# Changing a nanobody against YtrA

A glutamate sits among the hydrophobic side chains of a helix in YtrA, an HTH-type transcriptional repressor from Clostridium. The starting nanobody meets this residue and also pairs its CDR2 backbone with the target's N-terminal segment.

Target sequence: MFLRIDLESEEPIYLQIRNEVIKGIAKGEIVEGDELPSVRALAEEIGVNMHTVNKSYALLKEDGYVRMDRRKGAVISFSLDDSNRKFRRNMEKDMELMVAQCINRGISEEEAKKNIEELFKKFNS

Starting nanobody: QLQLVESGGGLVQAGGSMRLSCAASRNDDVKPTGWHRQAPGKQRELVAKIVYIFVLYADSVKGRFTISRDNTKNTVYLQMNSLKVEDTAVYYCAAYDSSTGEYYWGQGTQVTVSS

The predicted pose of the binder on its target:
């Protein structure tokens, strides 16, 4: 149920927050209309500066997962139509490099396909 | 008004397991969200806390401790596995009120891990 943030990780905290929200949406644990904590509240509770949380929420808005509401703050709201075309183009690019890495490292097409299949299963709770 | 009551502490051998519970009164505005501990001669430190959908653990307990919450009972739990002598401390339940910036603390429960 809970999404882990690791303050000691090399991954920037703002990316961890952004990525865990996206995963939570994919698992159905975060749904449209859900309100995220205020920037101040989340920053205080996690122990990071407000800029870190603001950056996370800005990325989520840019990706089409969040809108900013004057009264409610950051709200899960999908506006994916405009971003989908850009995402698909970037996905093809990222997948090409991933496949090249697999080939160079001796990871077979069959193994790579299986790994992707397992990831999709992980998000089905 | 808000009262936090810890239970489940005691003596356990190293390598053993223990589960702490913290129940809150019927104050619905502020709920228990975390655990801190204080070893003799040391400062109180975070063990685990829940912030919205996120959970944070102290590095020293990662992989061994699990925090969970039952909202229907206003209760937070700490499952402690693979206990070490270094885990010996008084464990405090905490609730954070983001509207005031204040922490509410339980009285603490002693956990003693013997070798």
């Amino acid at each position: 149920m809970f999404l882990r943030i690791d303050l000691e990780s090399e991954e920037p905290i703002y990316l961890q927050i952004r990525n865990e929200v996206i995963k939570g949406i994919a698992k159905g644990e975060i749904v449209e209309g859900d309100e995220l904590p205020s920037v101040r509240a989340l920053a205080e509770e996690i122990g990071v500066n407000m800029h870190t949380v603001n950056k996370s929420y800005a990325l989520l808005k840019e990706d089409g997962y969040v809108r900013m509401d004057r009264r409610k703050g950051a709200v899960i709201s999908f506006s994916l139509d405009d971003s989908n075309r850009k995402f698909r183009r970037n996905m093809e690019k990222d997948m090409e490099l991933m496949v090249a890495q697999c080939i160079n490292r001796g990871i077979s097409e069959e193994e790579a396909k299986k790994n992707i299949e397992e990831l999709f299963k992980k998000f089905n709770s | 008004q808000l009262q936090l009551v810890e239970s489940g502490g005691g003596l356990v051998q190293a390598g053993g397991s223990m589960r702490l519970s913290c129940a809150a009164s019927r104050n619905d505005d502020v709920k228990p969200t975390g655990w801190h501990r204080q070893a003799p001669g040391k400062q109180r430190e975070l063990v685990a806390k829940i912030v919205y959908i996120f959970v944070l653990y102290a590095d020293s307990v990662k992989g061994r401790f699990t925090i969970s919450r039952d909202n229907t009972k206003n209760t937070v739990y700490l499952q402690m596995n693979s206990l070490k002598v270094e885990d010996t401390a008084v464990y405090y339940c905490a609730a954070y009120d983001s509207s005031t910036g204040e922490y509410y603390w339980g009285q603490g429960t002693q956990v003693t891990v013997s070798s």

All structures here are computed, so every effect on binding is a prediction rather than a measurement. Numbering runs sequentially along each chain, without an antibody scheme. Each step changes the incumbent, the best nanobody so far.

## Step 1: arginine in place of Tyr57

The binder's Tyr57, in CDR2, only grazes target Arg4. Arginine here is expected to reduce affinity. No reliable pose emerges, though repulsion between the arginines is a plausible cause.

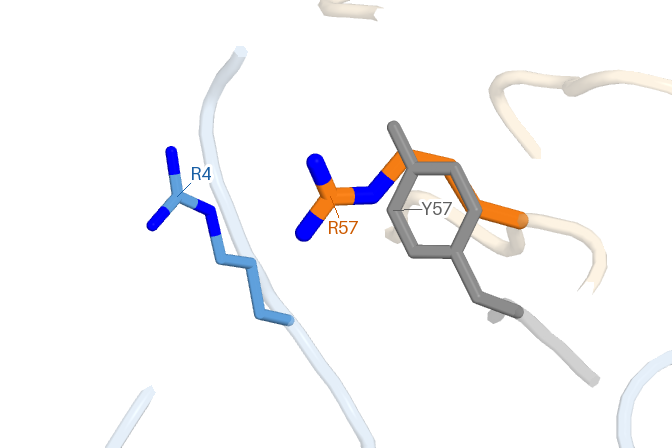
Arginine (orange) in place of Tyr57 (gray), with target Arg4 (blue). Dashes in these pictures mark polar contacts in a single prediction; the description keeps to bonds found in a majority of the models.

## Step 2: tyrosine in place of Val51, histidine in place of Phe54, tryptophan in place of Tyr96

Val51 in CDR2 and Tyr96 in CDR3 rest against target Glu45, while Phe54 lies among target Leu3, Ile5, Ile17, Glu20 and Leu42. The combination is a predicted loss. Its placement is uncertain, and neither added bulk nor histidine's polarity can be singled out.

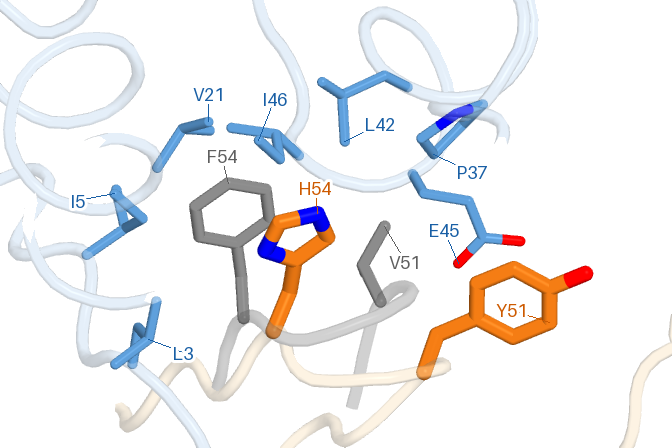
Histidine in place of Phe54 and tyrosine in place of Val51, overlaid on the earlier pose near target Leu3, Leu42 and Glu45.

## Step 3: leucine in place of Ile50 and Val55, methionine in place of Tyr96

Ile50 and Val55 touch target Phe2, Val55 also pairs with the target backbone, and Tyr96 meets target Glu45. Together these changes are expected to hurt. Without a dependable pose, the cause stays open.

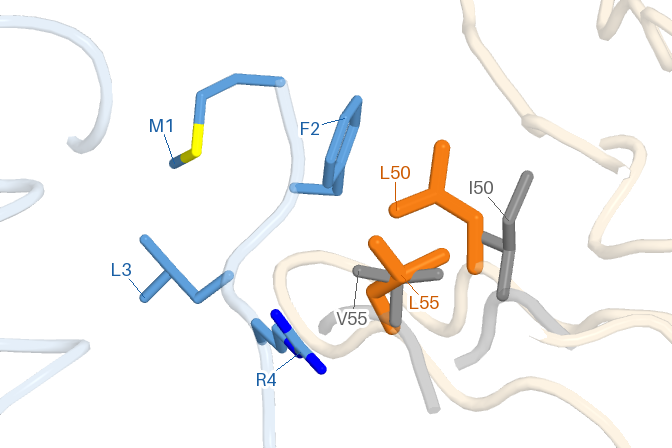
Leucine in place of Val55 and Ile50, with target Phe2, Leu3 and Arg4.

## Step 4: valine in place of Pro32, methionine in place of Thr33, isoleucine in place of Val55

Pro32 and Thr33, in CDR1, make no lasting target contact. Val55 touches target Phe2 and Arg4 and forms backbone hydrogen bonds with Leu3 and Ile5. The result is a large predicted gain, and this design becomes the incumbent.

Ile55 keeps those contacts, Val32 reaches target Glu45, and Met33 stays off the target. Binder Lys31 and Lys49 gain salt bridges to target Glu35 and Glu45, respectively, and Val51 picks up target Pro37. The loops may settle more favorably, but this step cannot divide the credit.

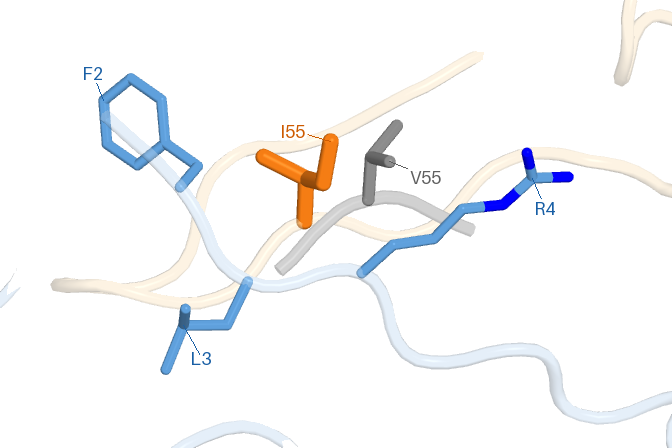
Isoleucine in place of Val55, with target Phe2, Leu3 and Arg4.

## Step 5: proline in place of Ile55

Ile55 pairs its backbone with target Leu3 and Ile5. Proline is expected to reduce affinity sharply. It only rests against Leu3, the pairing disappears and the pose shifts, probably because proline has no amide hydrogen to donate and fits poorly in a strand.

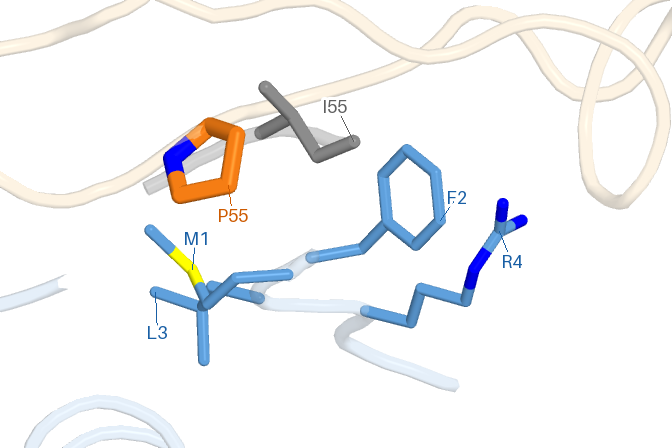
Proline in place of Ile55, with target Met1 through Arg4.

## Step 6: isoleucine in place of Val51

Val51 lies against target Pro37, Leu42 and Glu45. Isoleucine is expected to enhance affinity and joins the incumbent. Its partners are the same, so the extra carbon may fill the space better while preserving valine's branching near the backbone.

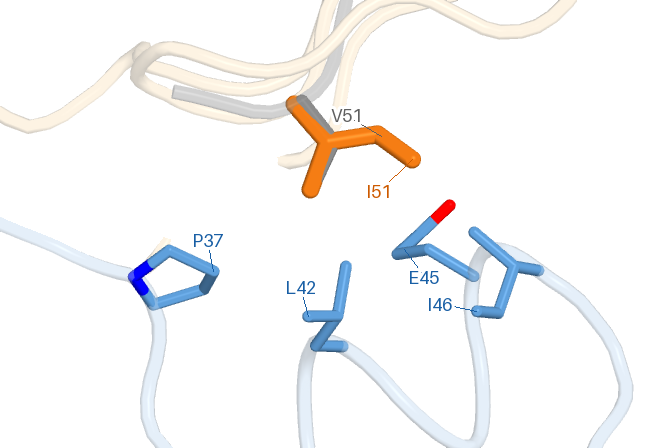
Isoleucine in place of Val51, with target Pro37, Leu42, Glu45 and Ile46.

## Step 7: asparagine in place of Leu56

Leu56, in CDR2, contacts target Leu7 and Ile46. A large predicted loss follows the change. Asparagine merely brushes those residues and Ile5, and is likely too short and polar for this greasy patch.

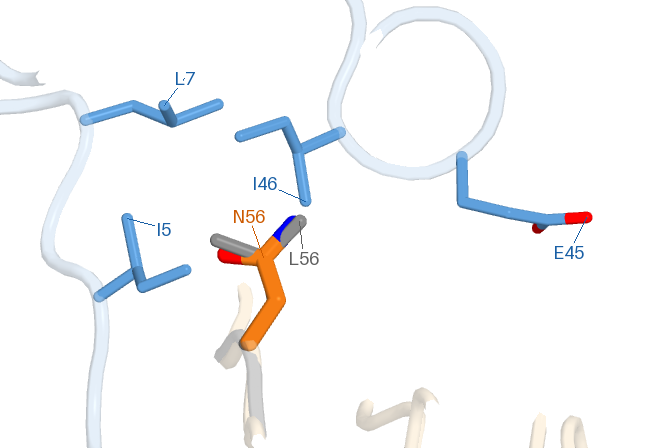
Asparagine in place of Leu56, with target Ile5, Leu7 and Ile46.

## Step 8: threonine in place of Met33

Met33 has no persistent target partner. Restoring the original threonine is expected to hurt greatly, so methionine stays. Threonine also misses the target, yet binder Val32, Ile51 and Tyr52 lose target Glu45, Pro37 and Glu35, respectively, although Ile51 gains Ile46. This isolates one change from step 4 and suggests that Met33 supports the loops from within.

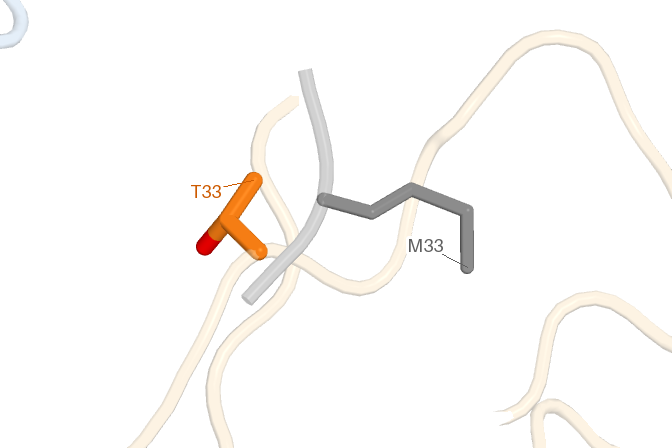
Threonine in place of Met33, with no target residue near enough to draw.

## Step 9: arginine in place of Lys49, phenylalanine in place of Ile50, tyrosine in place of Phe54

Lys49 bonds to target Glu45, Ile50 touches target Phe2, and Phe54 occupies a pocket of target Leu3, Ile5, Ile17, Val21, Pro37 and Leu42. The predicted loss is large. Those contacts persist, Tyr54 adds a hydrogen bond to the Ile17 backbone, and binder Lys62 leaves target Arg4. Burying a hydroxyl may be costly, but the contacts identify no culprit.

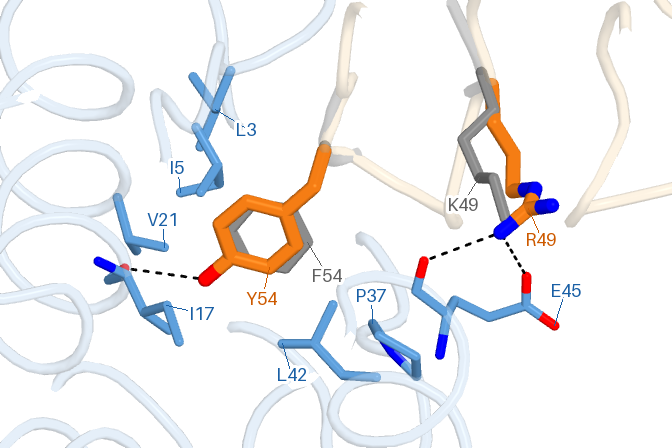
Tyrosine in place of Phe54 and arginine in place of Lys49, with target Ile17, Leu42 and Glu45.

## Step 10: asparagine in place of Tyr103

Tyr103, in CDR3, leans on target Glu45 and hydrogen-bonds to it. Asparagine is expected to reduce affinity. It holds no stable contact, presumably because it cannot reach.

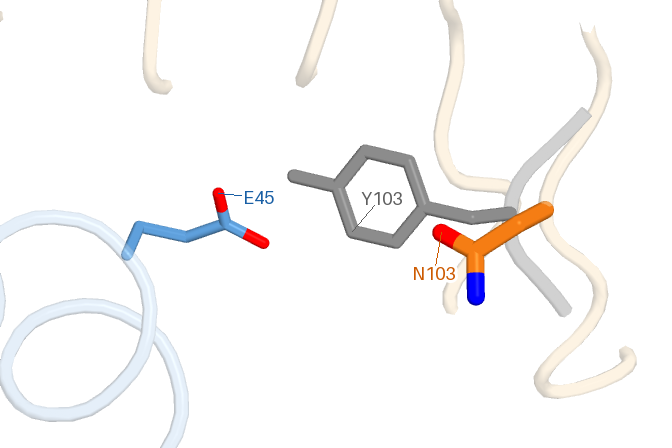
Asparagine in place of Tyr103, with target Glu45.

## Step 11: leucine in place of Tyr103

The same tyrosine, still bonded to target Glu45 in the incumbent, now gives way to leucine. This is a predicted loss. Leucine loses touch with the target, likely lacking both the length and a hydrogen-bond donor.

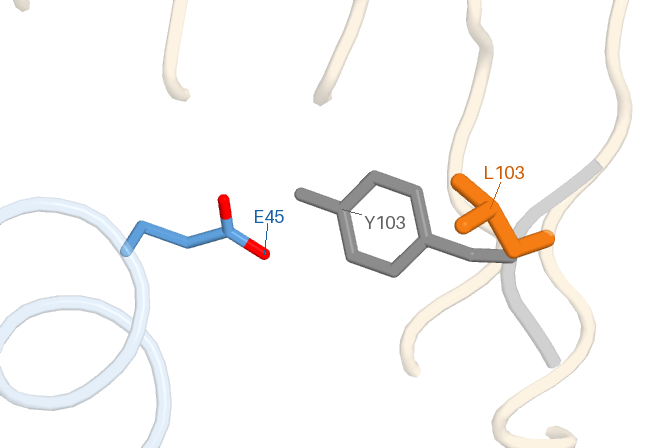
Leucine in place of Tyr103, with target Glu45.

## Step 12: isoleucine in place of Phe54

Phe54 spans the target's hydrophobic pocket, from Leu3 to Ile17 and Val21. Isoleucine is expected to hurt badly. It retains only target Ile5 and Leu42, while binder Ile55 and Lys62 lose target Arg4. Hydrophobicity without the ring's reach seems insufficient.

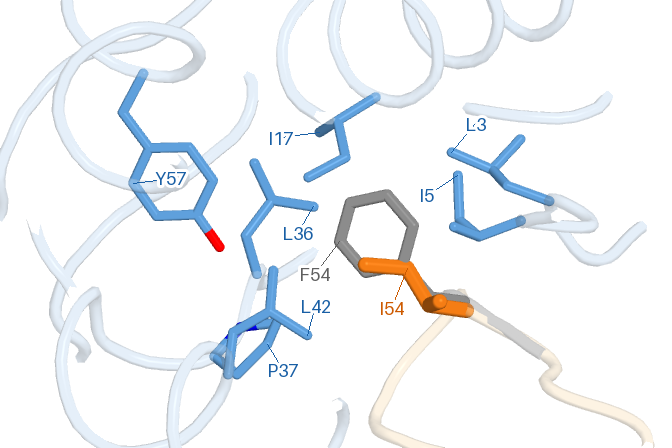
Isoleucine in place of Phe54, with target Leu3, Ile5, Ile17 and Leu42.

## Step 13: phenylalanine in place of Ile53

Ile53, in CDR2, touches target Leu3, Ile30 and Leu36 and pairs with the Leu3 backbone. Phenylalanine brings a predicted loss. The contacts are unchanged and do not explain it.

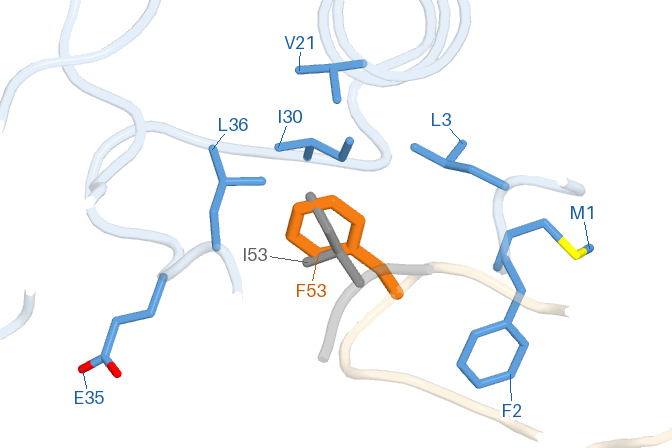
Phenylalanine in place of Ile53, with target Leu3, Ile30 and Leu36.

## Step 14: proline in place of Ile51

Ile51 nestles against target Pro37, Leu42 and Glu45. Proline is expected to reduce affinity substantially. The complex has no trustworthy arrangement, perhaps because proline distorts CDR2.

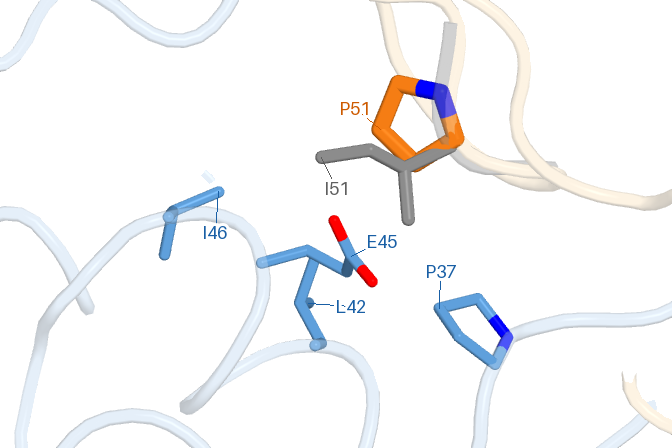
Proline in place of Ile51, overlaid on the earlier pose near target Pro37, Leu42 and Glu45.

## Step 15: arginine in place of Tyr103

Tyr103 offers its hydroxyl to target Glu45. Arginine is expected to leave affinity about the same, and the incumbent keeps tyrosine. A salt bridge to Glu45 replaces the hydrogen bond, suggesting that either long side chain with a donor at its tip can serve.

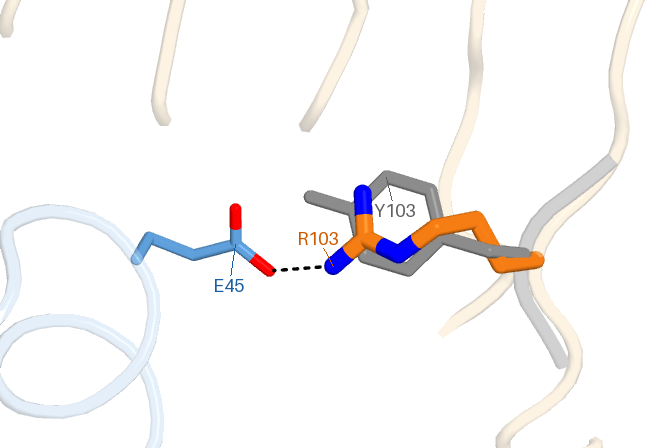
Arginine in place of Tyr103, with target Glu45.

## Step 16: arginine in place of Tyr96

In the incumbent, Tyr96 only skims target Glu45. Arginine is expected to help and is carried forward. It lies against target Ala41 and forms salt bridges with Glu44 and Glu45, so matching the helix's negative charge is the likely benefit. Binder Lys62 also parts from the similarly charged target Arg4.

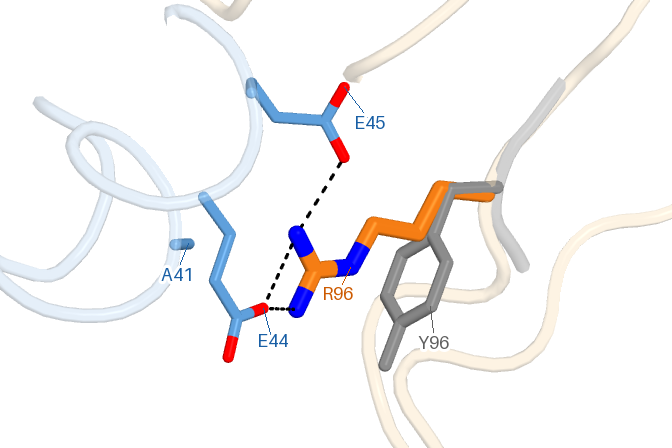
Arginine in place of Tyr96, with target Ala41, Glu44 and Glu45.

## Step 17: leucine in place of Ile51

Ile51 still contacts target Pro37, Leu42 and Glu45. Its isomer leucine gives a predicted loss. Only the Glu45 contact survives, suggesting that where the side chain branches matters here.

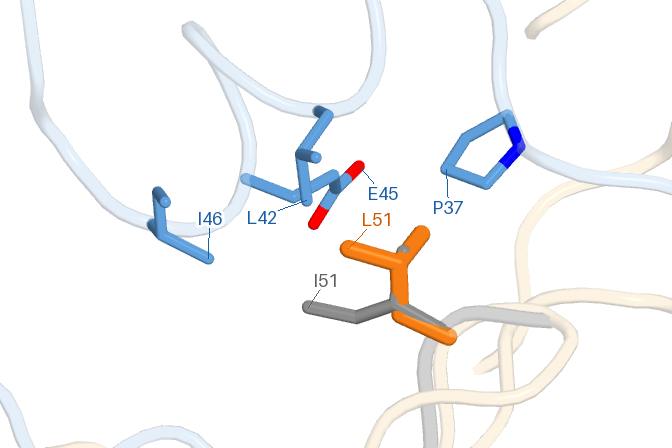
Leucine in place of Ile51, with target Pro37, Leu42 and Glu45.

## The resulting design

The best design is the incumbent from step 16, carrying Val32, Met33, Ile51, Ile55 and Arg96. It is a large predicted gain over the start, with a confidently modelled interface.

Final nanobody: QLQLVESGGGLVQAGGSMRLSCAASRNDDVKVMGWHRQAPGKQRELVAKIIYIFILYADSVKGRFTISRDNTKNTVYLQMNSLKVEDTAVYYCAARDSSTGEYYWGQGTQVTVSS

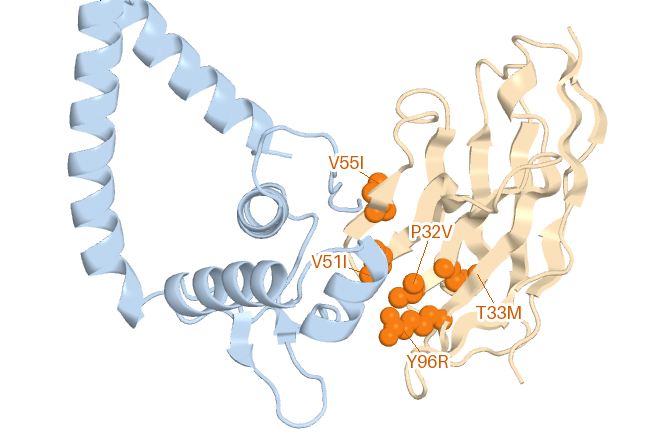
The final complex, with the target pale blue, the binder pale orange and the changed side chains as orange spheres.

## What YtrA wants from a binder

The predictions favor a hydrophobic CDR2 whose backbone, at binder positions 53 and 55, pairs with the target's N-terminal segment. They prefer phenylalanine at 54 for the pocket, isoleucine at 51 and 53, and leucine at 56 against target Leu7 and Ile46. Methionine at binder position 33 is favored too, apparently as indirect support.

Around target Glu44 and Glu45, they favor long cationic or hydrogen-bonding side chains: arginine at binder position 96 and tyrosine or arginine at 103, alongside the retained Lys49. In the binder, they argue against proline at 51 or 55, leucine at 51, phenylalanine at 53, arginine at 57, and smaller side chains at 54, 56 or 103.